How do you grip a strip of leucines with charged residues all along its edges? That is the problem at this site on the beta subunit of DNA-directed RNA polymerase from Gammaproteobacteria, where two helices offer a nonpolar surface bordered by glutamates, glutamines, an arginine and a lysine.

Here is the target: MQLKQAKKDLSEELQILEAGLFSRIRAVLVAGGVEAEKLDKLPRDRWLELGLTDEEKQNQLEQLAEQYDELKHEFEKKLEAKRRKITQGDDLAPGRAEDC

And here is the starting minibinder, 81 residues long: SEPEENSPETRELRAIIASFLKENPGDPEAVLDQIERLIEERGVSAKRVLRILPNILENAKEMPEFITNVLILFFRRILAD

Here is the predicted structure of the unmutated complex.
Amino acid sequence: MQLKQAKKDLSEELQILEAGLFSRIRAVLVAGGVEAEKLDKLPRDRWLELGLTDEEKQNQLEQLAEQYDELKHEFEKKLEAKRRKITQGDDLAPGRAEDC
Amino acid sequence: SEPEENSPETRELRAIIASFLKENPGDPEAVLDQIERLIEERGVSAKRVLRILPNILENAKEMPEFITNVLILFFRRILAD
Repeated sequence: MQLKQAKKDLSEELQILEAGLFSRIRAVLVAGGVEAEKLDKLPRDRWLELGLTDEEKQNQLEQLAEQYDELKHEFEKKLEAKRRKITQGDDLAPGRAEDC
Repeated sequence: SEPEENSPETRELRAIIASFLKENPGDPEAVLDQIERLIEERGVSAKRVLRILPNILENAKEMPEFITNVLILFFRRILAD
């Protein structure tokens, strides 16, 4: 498997999961008093920069931000695992399947 | 040309996965175990579940951390290839 294609496939999967996570972030922001129209006019990356005065909602927002970082970390781990798998196949010279 | 989202099969899958959330409060690993079994038993692709899952979780009443852990574990375990 080519690394470029693996990254593309993972990126598409990540985008779907990010949409789900940002739907939860949006719900917390709206519950915290941010107007939905304001969010629709902002890039999604800016949503996590909005502060909330409601302490409970701000804590929820901070938890979701940490989980977004975890999701991106999982993406990097999967990409590294796929890169290692491709490299490992080259290093082991698997054309010598005589061991079986 | 009807959207697959409204098909009886898709509606059934949403209801089933939503029940996994309610049956396993605070236990995202158990939810993922049930999703893996569903995929195997029904022959549903993991990618189809991926497209349904965020919408199911958006409507869920469970804690945001639990919901997001389900998404992260789905990415880690089920989309592992």

Every structure and outcome we will discuss is a computed view of the interface, with nothing measured at the bench. The binder meets the target with its third and fourth helices, and each round makes replacements in the parent, the best design so far.

We begin with V31A and E65Q. Val31, in helix 2, has no steady contact with the target, while Glu65, in helix 4, lies against the target's Gln67. What happens to predicted binding is that it goes up sharply, and both replacements are carried forward. Ala31 stays out of the interface, and Gln65 keeps Gln67 while also reaching the target's Gln63. A neutral amide may suit these glutamines better than a carboxylate, though we cannot divide the credit between the replacements.

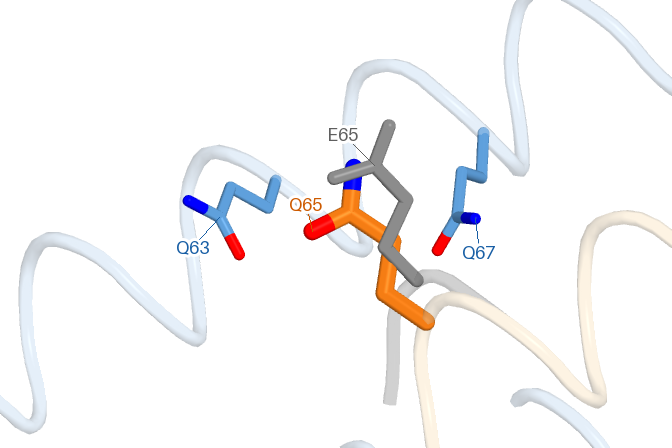
E65Q, with the old side chain in gray, the new one in orange, and the target's Gln63 and Gln67 in blue. In every panel, a dashed line is a polar contact in that particular model; the text goes by what most predictions agree on, which may be fewer bonds.

Round two tries L50A and F75M. Leu50, in helix 3, rests on the target's Glu13, Ile16 and Leu17, and the binder's Phe75 sits among target residues including Leu10, Leu17 and Leu71. This binder is predicted to bind far more weakly than the parent. It cannot be placed on the target with confidence. Trimming two nonpolar side chains together probably removes too much packing.

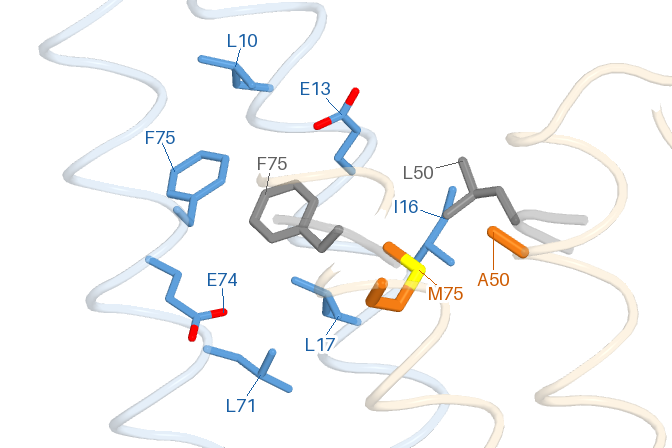
F75M and L50A, with target residues including Leu10, Ile16, Leu17 and Leu71.

Next come E58I and Q65K. Glu58, in helix 3, touches the target's Ser23 and has a backbone hydrogen bond with Arg24, while Gln65 lies against the two target glutamines. For this variant, the modelled interface binds much worse. Ile58 meets the target's Gly20 and Ser23 but lacks the bond to Arg24, and Lys65 keeps only a backbone hydrogen bond with Gln67. Either loss could be responsible.

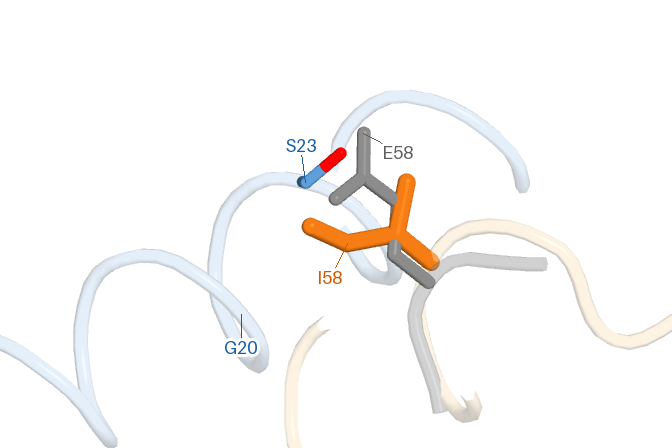
E58I beside the target's Gly20 and Ser23.

Round four pairs F75Y with D81T. The binder's Phe75 spans both target helices, and Asp81, at the tail, has a backbone hydrogen bond with the target's Lys82. Predicted binding more or less stays put, so we keep the parent. Tyr75 preserves most of the ring's packing and hydrogen bonds to the backbone of the target's Leu10, while Thr81 only grazes Lys82. There seems to be room for a hydroxyl, although opposing effects could be cancelling.

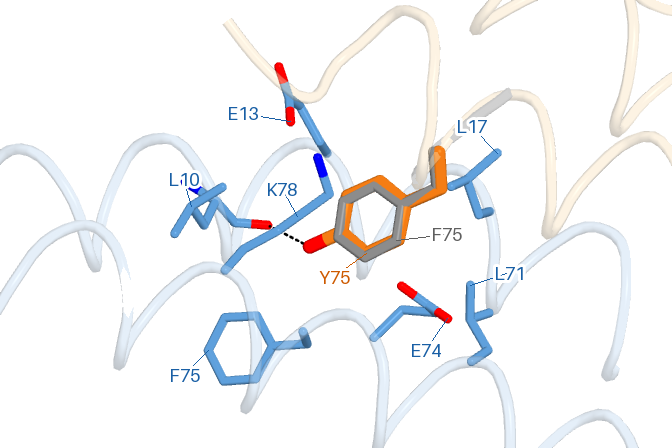
F75Y among target residues including Leu10, Leu17, Leu71 and Lys78.

Now we take F75Y with E58D, changing that same ring and the glutamate beside the target's Ser23 and Arg24. This binder is expected to bind far more weakly than the parent. Asp58 hydrogen bonds to Ser23 but loses Arg24, Tyr75 makes no bond to Leu10, and the binder's Leu57 leaves the target's Gly20 and Leu21. Since tyrosine is tolerated in the previous round, suspicion falls on the shorter side chain at 58, though it is not tested alone.

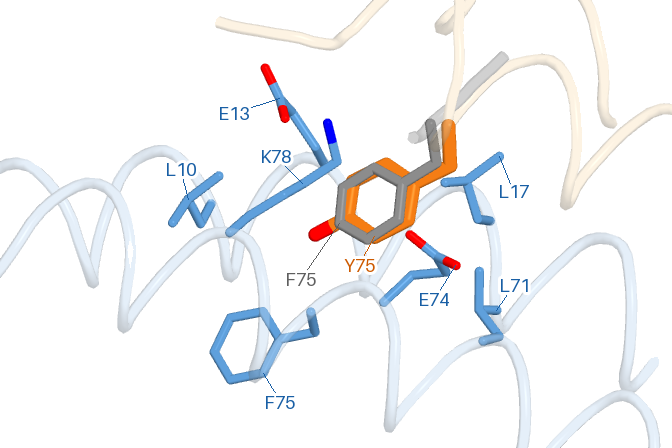
F75Y, with target residues including Leu17, Leu71, Glu74 and Phe75.

Round six makes a single replacement, L71M. The binder's Leu71, in helix 4, touches Leu17 and Leu71 of the target. For this variant, the interface is predicted to bind better, and it becomes the parent. Met71 keeps Leu17 and gains no new partner, so the contacts do not explain the improvement. Perhaps a flexible, unbranched chain settles here more easily.

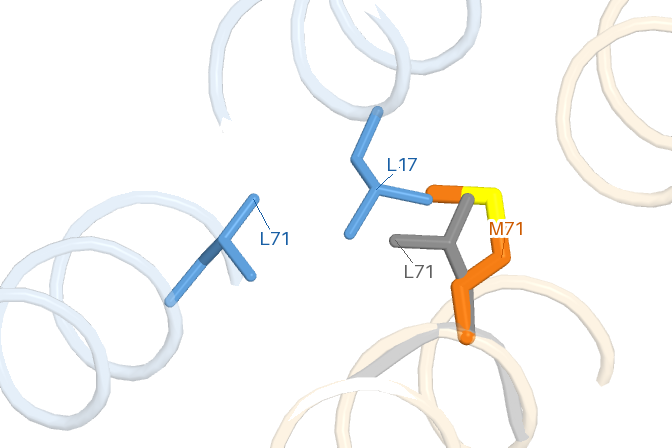
L71M next to the target's Leu17 and Leu71.

On that parent we try A46F and Q65D. Ala46, in helix 3, has no lasting target contact, whereas Gln65 now hydrogen bonds to the target's Gln63 and still lies against Gln67. What happens to computed binding is that it drops steeply. The binder shifts, Asp65 forms a salt bridge with the target's Arg24, and the binder's Leu50 and Pro54 come off the target's Leu17. The new charge pairing apparently does not make up for the disturbed packing.

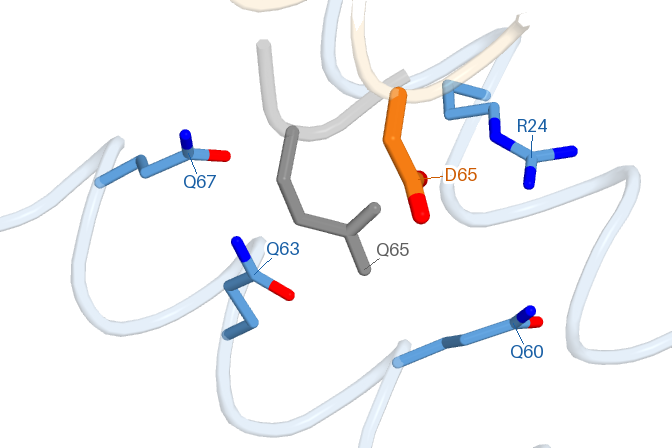
Q65D with the target's Arg24, Gln60, Gln63 and Gln67.

Round eight takes Q65D alone, again replacing the amide that meets the target's Gln63 and Gln67. This binder is predicted to bind more weakly than the parent. Asp65 still touches Gln63 and keeps the backbone bond with Gln67, but loses the hydrogen bond to the first and the packing against the second. Aspartate is shorter and its side chain cannot donate a hydrogen bond, which may explain the cost. The steeper fall in round seven suggests that A46F adds harm of its own there.

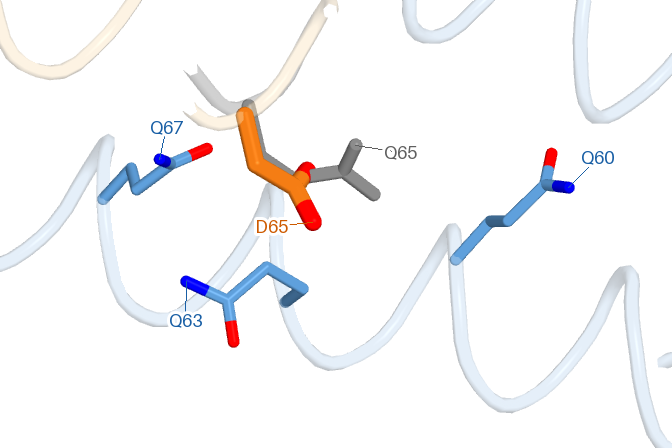
Q65D near the target's Gln60, Gln63 and Gln67.

Then we combine E58K with Q65D, so the glutamate by the target's Ser23 and Arg24 changes along with that amide. The modelled interface binds worse. Lys58 touches only Ser23, and Asp65 behaves as it does alone. The setback is of similar size too, so the aspartate may account for most of it.

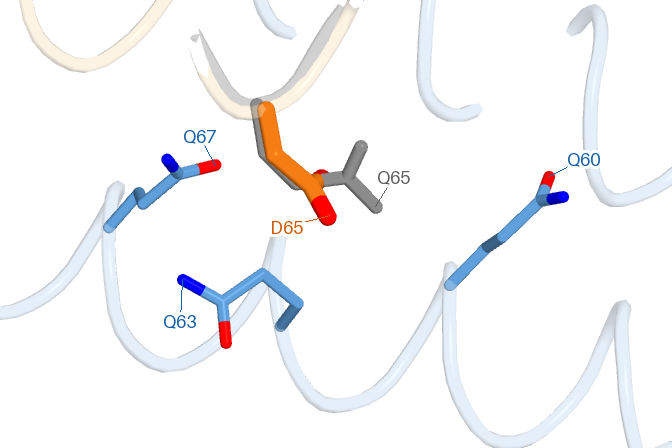
Q65D, shown with Gln60, Gln63 and Gln67 of the target.

Round ten is M71F, where the parent's methionine rests on the target's Leu17. Predicted binding goes down a long way. Phe71 still touches Leu17, so the contacts offer little explanation. A bulky, rigid benzene ring may fit poorly where methionine can bend.

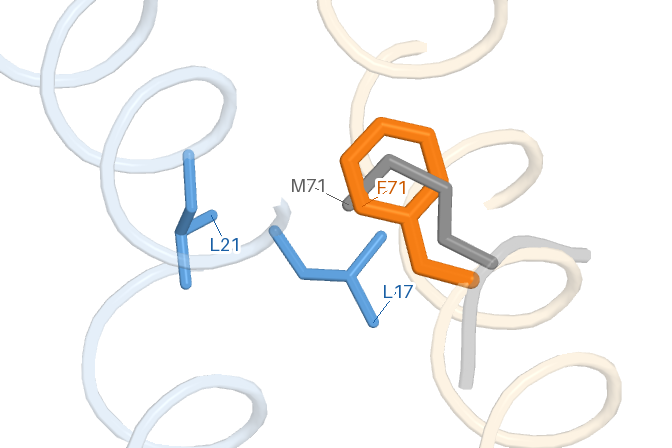
M71F beside the target's Leu17 and Leu21.

Now consider P54S and D81Q. Pro54, within helix 3, lies on the target's Ile16 and Leu17, and Asp81 by now just brushes the target's Lys82. This binder is predicted to bind more strongly than the parent, and both replacements go forward. Ser54 hydrogen bonds to the backbone of the target's Gly20, while Gln81 hardly reaches the target's Lys78. The binder's Lys47 also gains a salt bridge with the target's Glu12, though some packing is lost elsewhere. Glycine leaves its backbone accessible to a small polar side chain, which makes serine a plausible contributor, but neither replacement is tested alone.

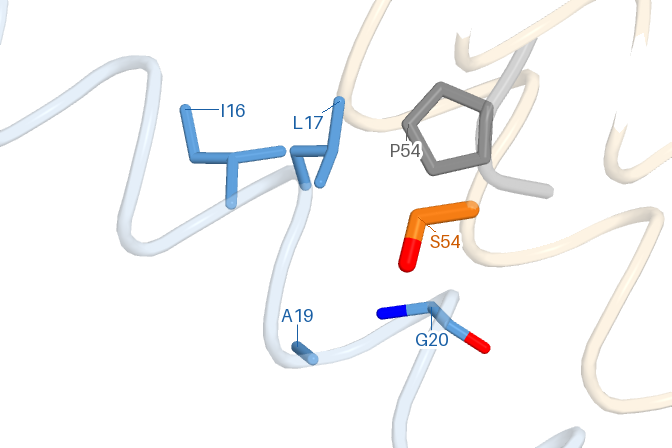
P54S with the target's Ile16, Leu17, Ala19 and Gly20.

Round twelve brings K47L and I72L. Besides pairing with Glu12, Lys47 runs along the target's Glu13 and Ile16, and Ile72, in helix 4, sits against the target's Gln67 and Leu71. For this variant, the computed interface binds far worse. Leu47 keeps the packing but cannot form the salt bridge, Leu72 trades the target's Leu71 for Leu17, and the binder's Met71 loses the target's Gly20 and Leu21. The missing charge, the altered branching, or both could matter.

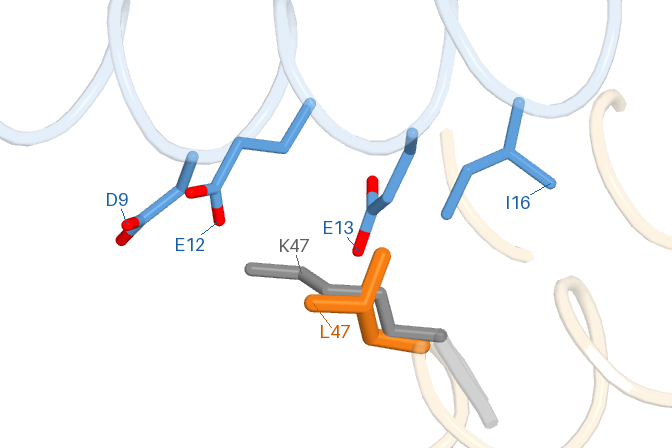
K47L with the target's Asp9, Glu12, Glu13 and Ile16.

Next are R76Y and I78R, both in helix 4. Arg76 forms salt bridges with the target's Glu70 and Glu74, and Ile78 only skims the target's Glu13. Expected binding stays about where it is, and the parent remains. Tyr76 gives up the bridges but still lies against the target's Leu71 and Glu74, while Arg78 pairs with Glu13. A charge pair gained on one edge may offset those lost on the other.

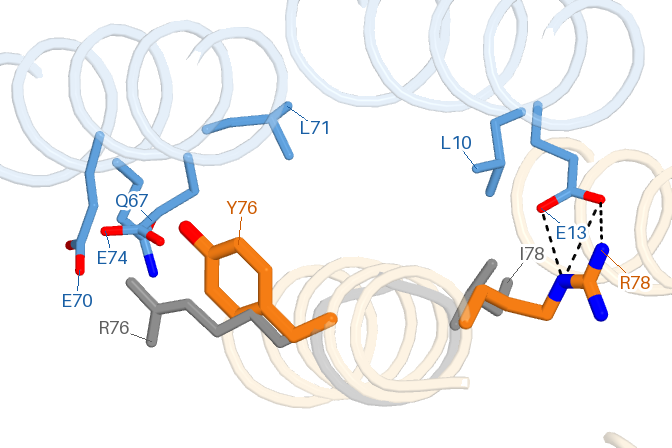
R76Y and I78R, with target residues including Glu13, Glu70, Leu71 and Glu74.

Round fourteen tries I72F and R76N, changing the isoleucine on the target's Gln67 and Leu71 and the arginine that bridges Glu70 and Glu74. This binder is predicted to bind much more weakly than the parent. No reliable bound arrangement emerges. The larger ring may crowd the interface just as the neutral asparagine removes an attraction.

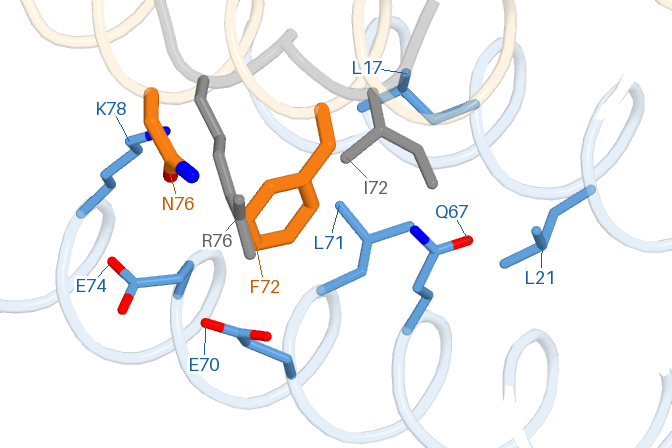
I72F and R76N, with target residues including Gln67, Glu70, Leu71 and Glu74.

We move to L57M and I72K. Leu57, in helix 3, covers the target's Gly20, and Ile72 again starts against the target's Gln67 and Leu71. The modelled interface binds far worse, and the binder's placement is too uncertain to read contacts from. Burying a lysine near leucines is a likely cost, although Met57 may share the blame.

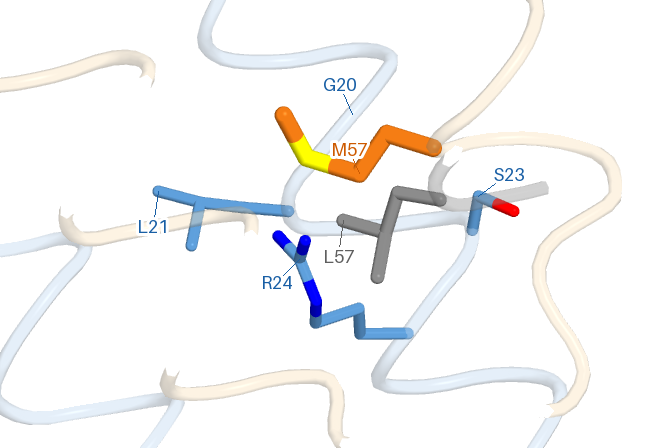
L57M with the target's Gly20, Leu21, Ser23 and Arg24.

Round sixteen is M71H, and in this parent the methionine lies over the target's Gly20 and Leu21. What happens to predicted binding is that it stays roughly level, so methionine is retained. His71 touches the target's Leu17 and Gly20. A ring can evidently be accommodated, so phenylalanine's difficulty may be its greater size, though it was tried in an earlier parent.

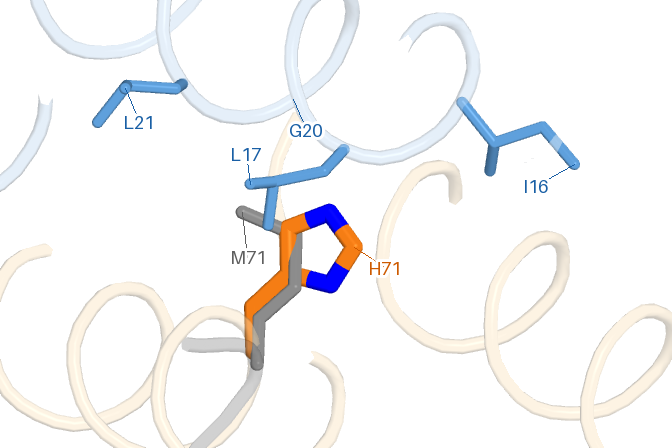
M71H with the target's Ile16, Leu17, Gly20 and Leu21.

The best design overall is therefore the one from round eleven, carrying V31A, P54S, E65Q, L71M and D81Q. Its interface is modelled with confidence, and it is predicted to bind far better than the starting design.

Here is its sequence: SEPEENSPETRELRAIIASFLKENPGDPEAALDQIERLIEERGVSAKRVLRILSNILENAKEMPQFITNVMILFFRRILAQ

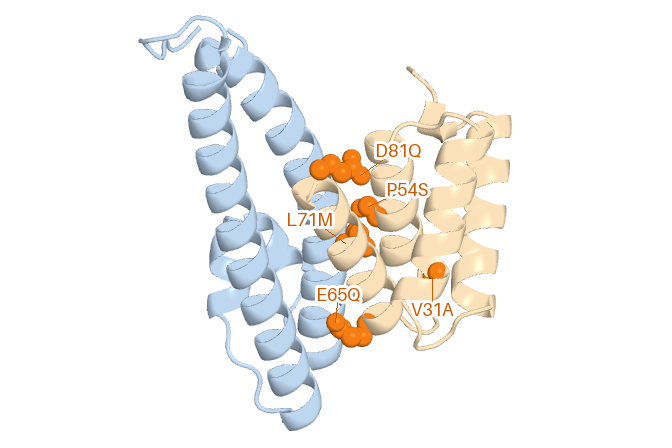
The whole final complex, with the target in pale blue, the binder in pale orange, and side chains that differ from the start as orange spheres.

So what does this target want? The predictions favor a nonpolar center made of the binder's Leu50, Leu57, Met71, Ile72, Phe75 and Leu79. Position 71 does well with methionine and tolerates histidine, and position 75 appears suited to an aromatic ring. Around that center, the favored design has a neutral amide at 65 for the target's glutamines, a small hydrogen bond donor at 54 for its Gly20, and glutamate at 58 beside its Ser23. The binder's Lys47 and Arg76 face the acidic edges, although the charge at 76 may be movable.

The predictions argue most directly against aspartate at 65 and phenylalanine at 71. With less certainty, because the replacements come in pairs, they also discourage trimming 50 and 75 together, putting isoleucine or aspartate at 58, removing the charge at 47, and exchanging Ile72 for leucine, phenylalanine or lysine.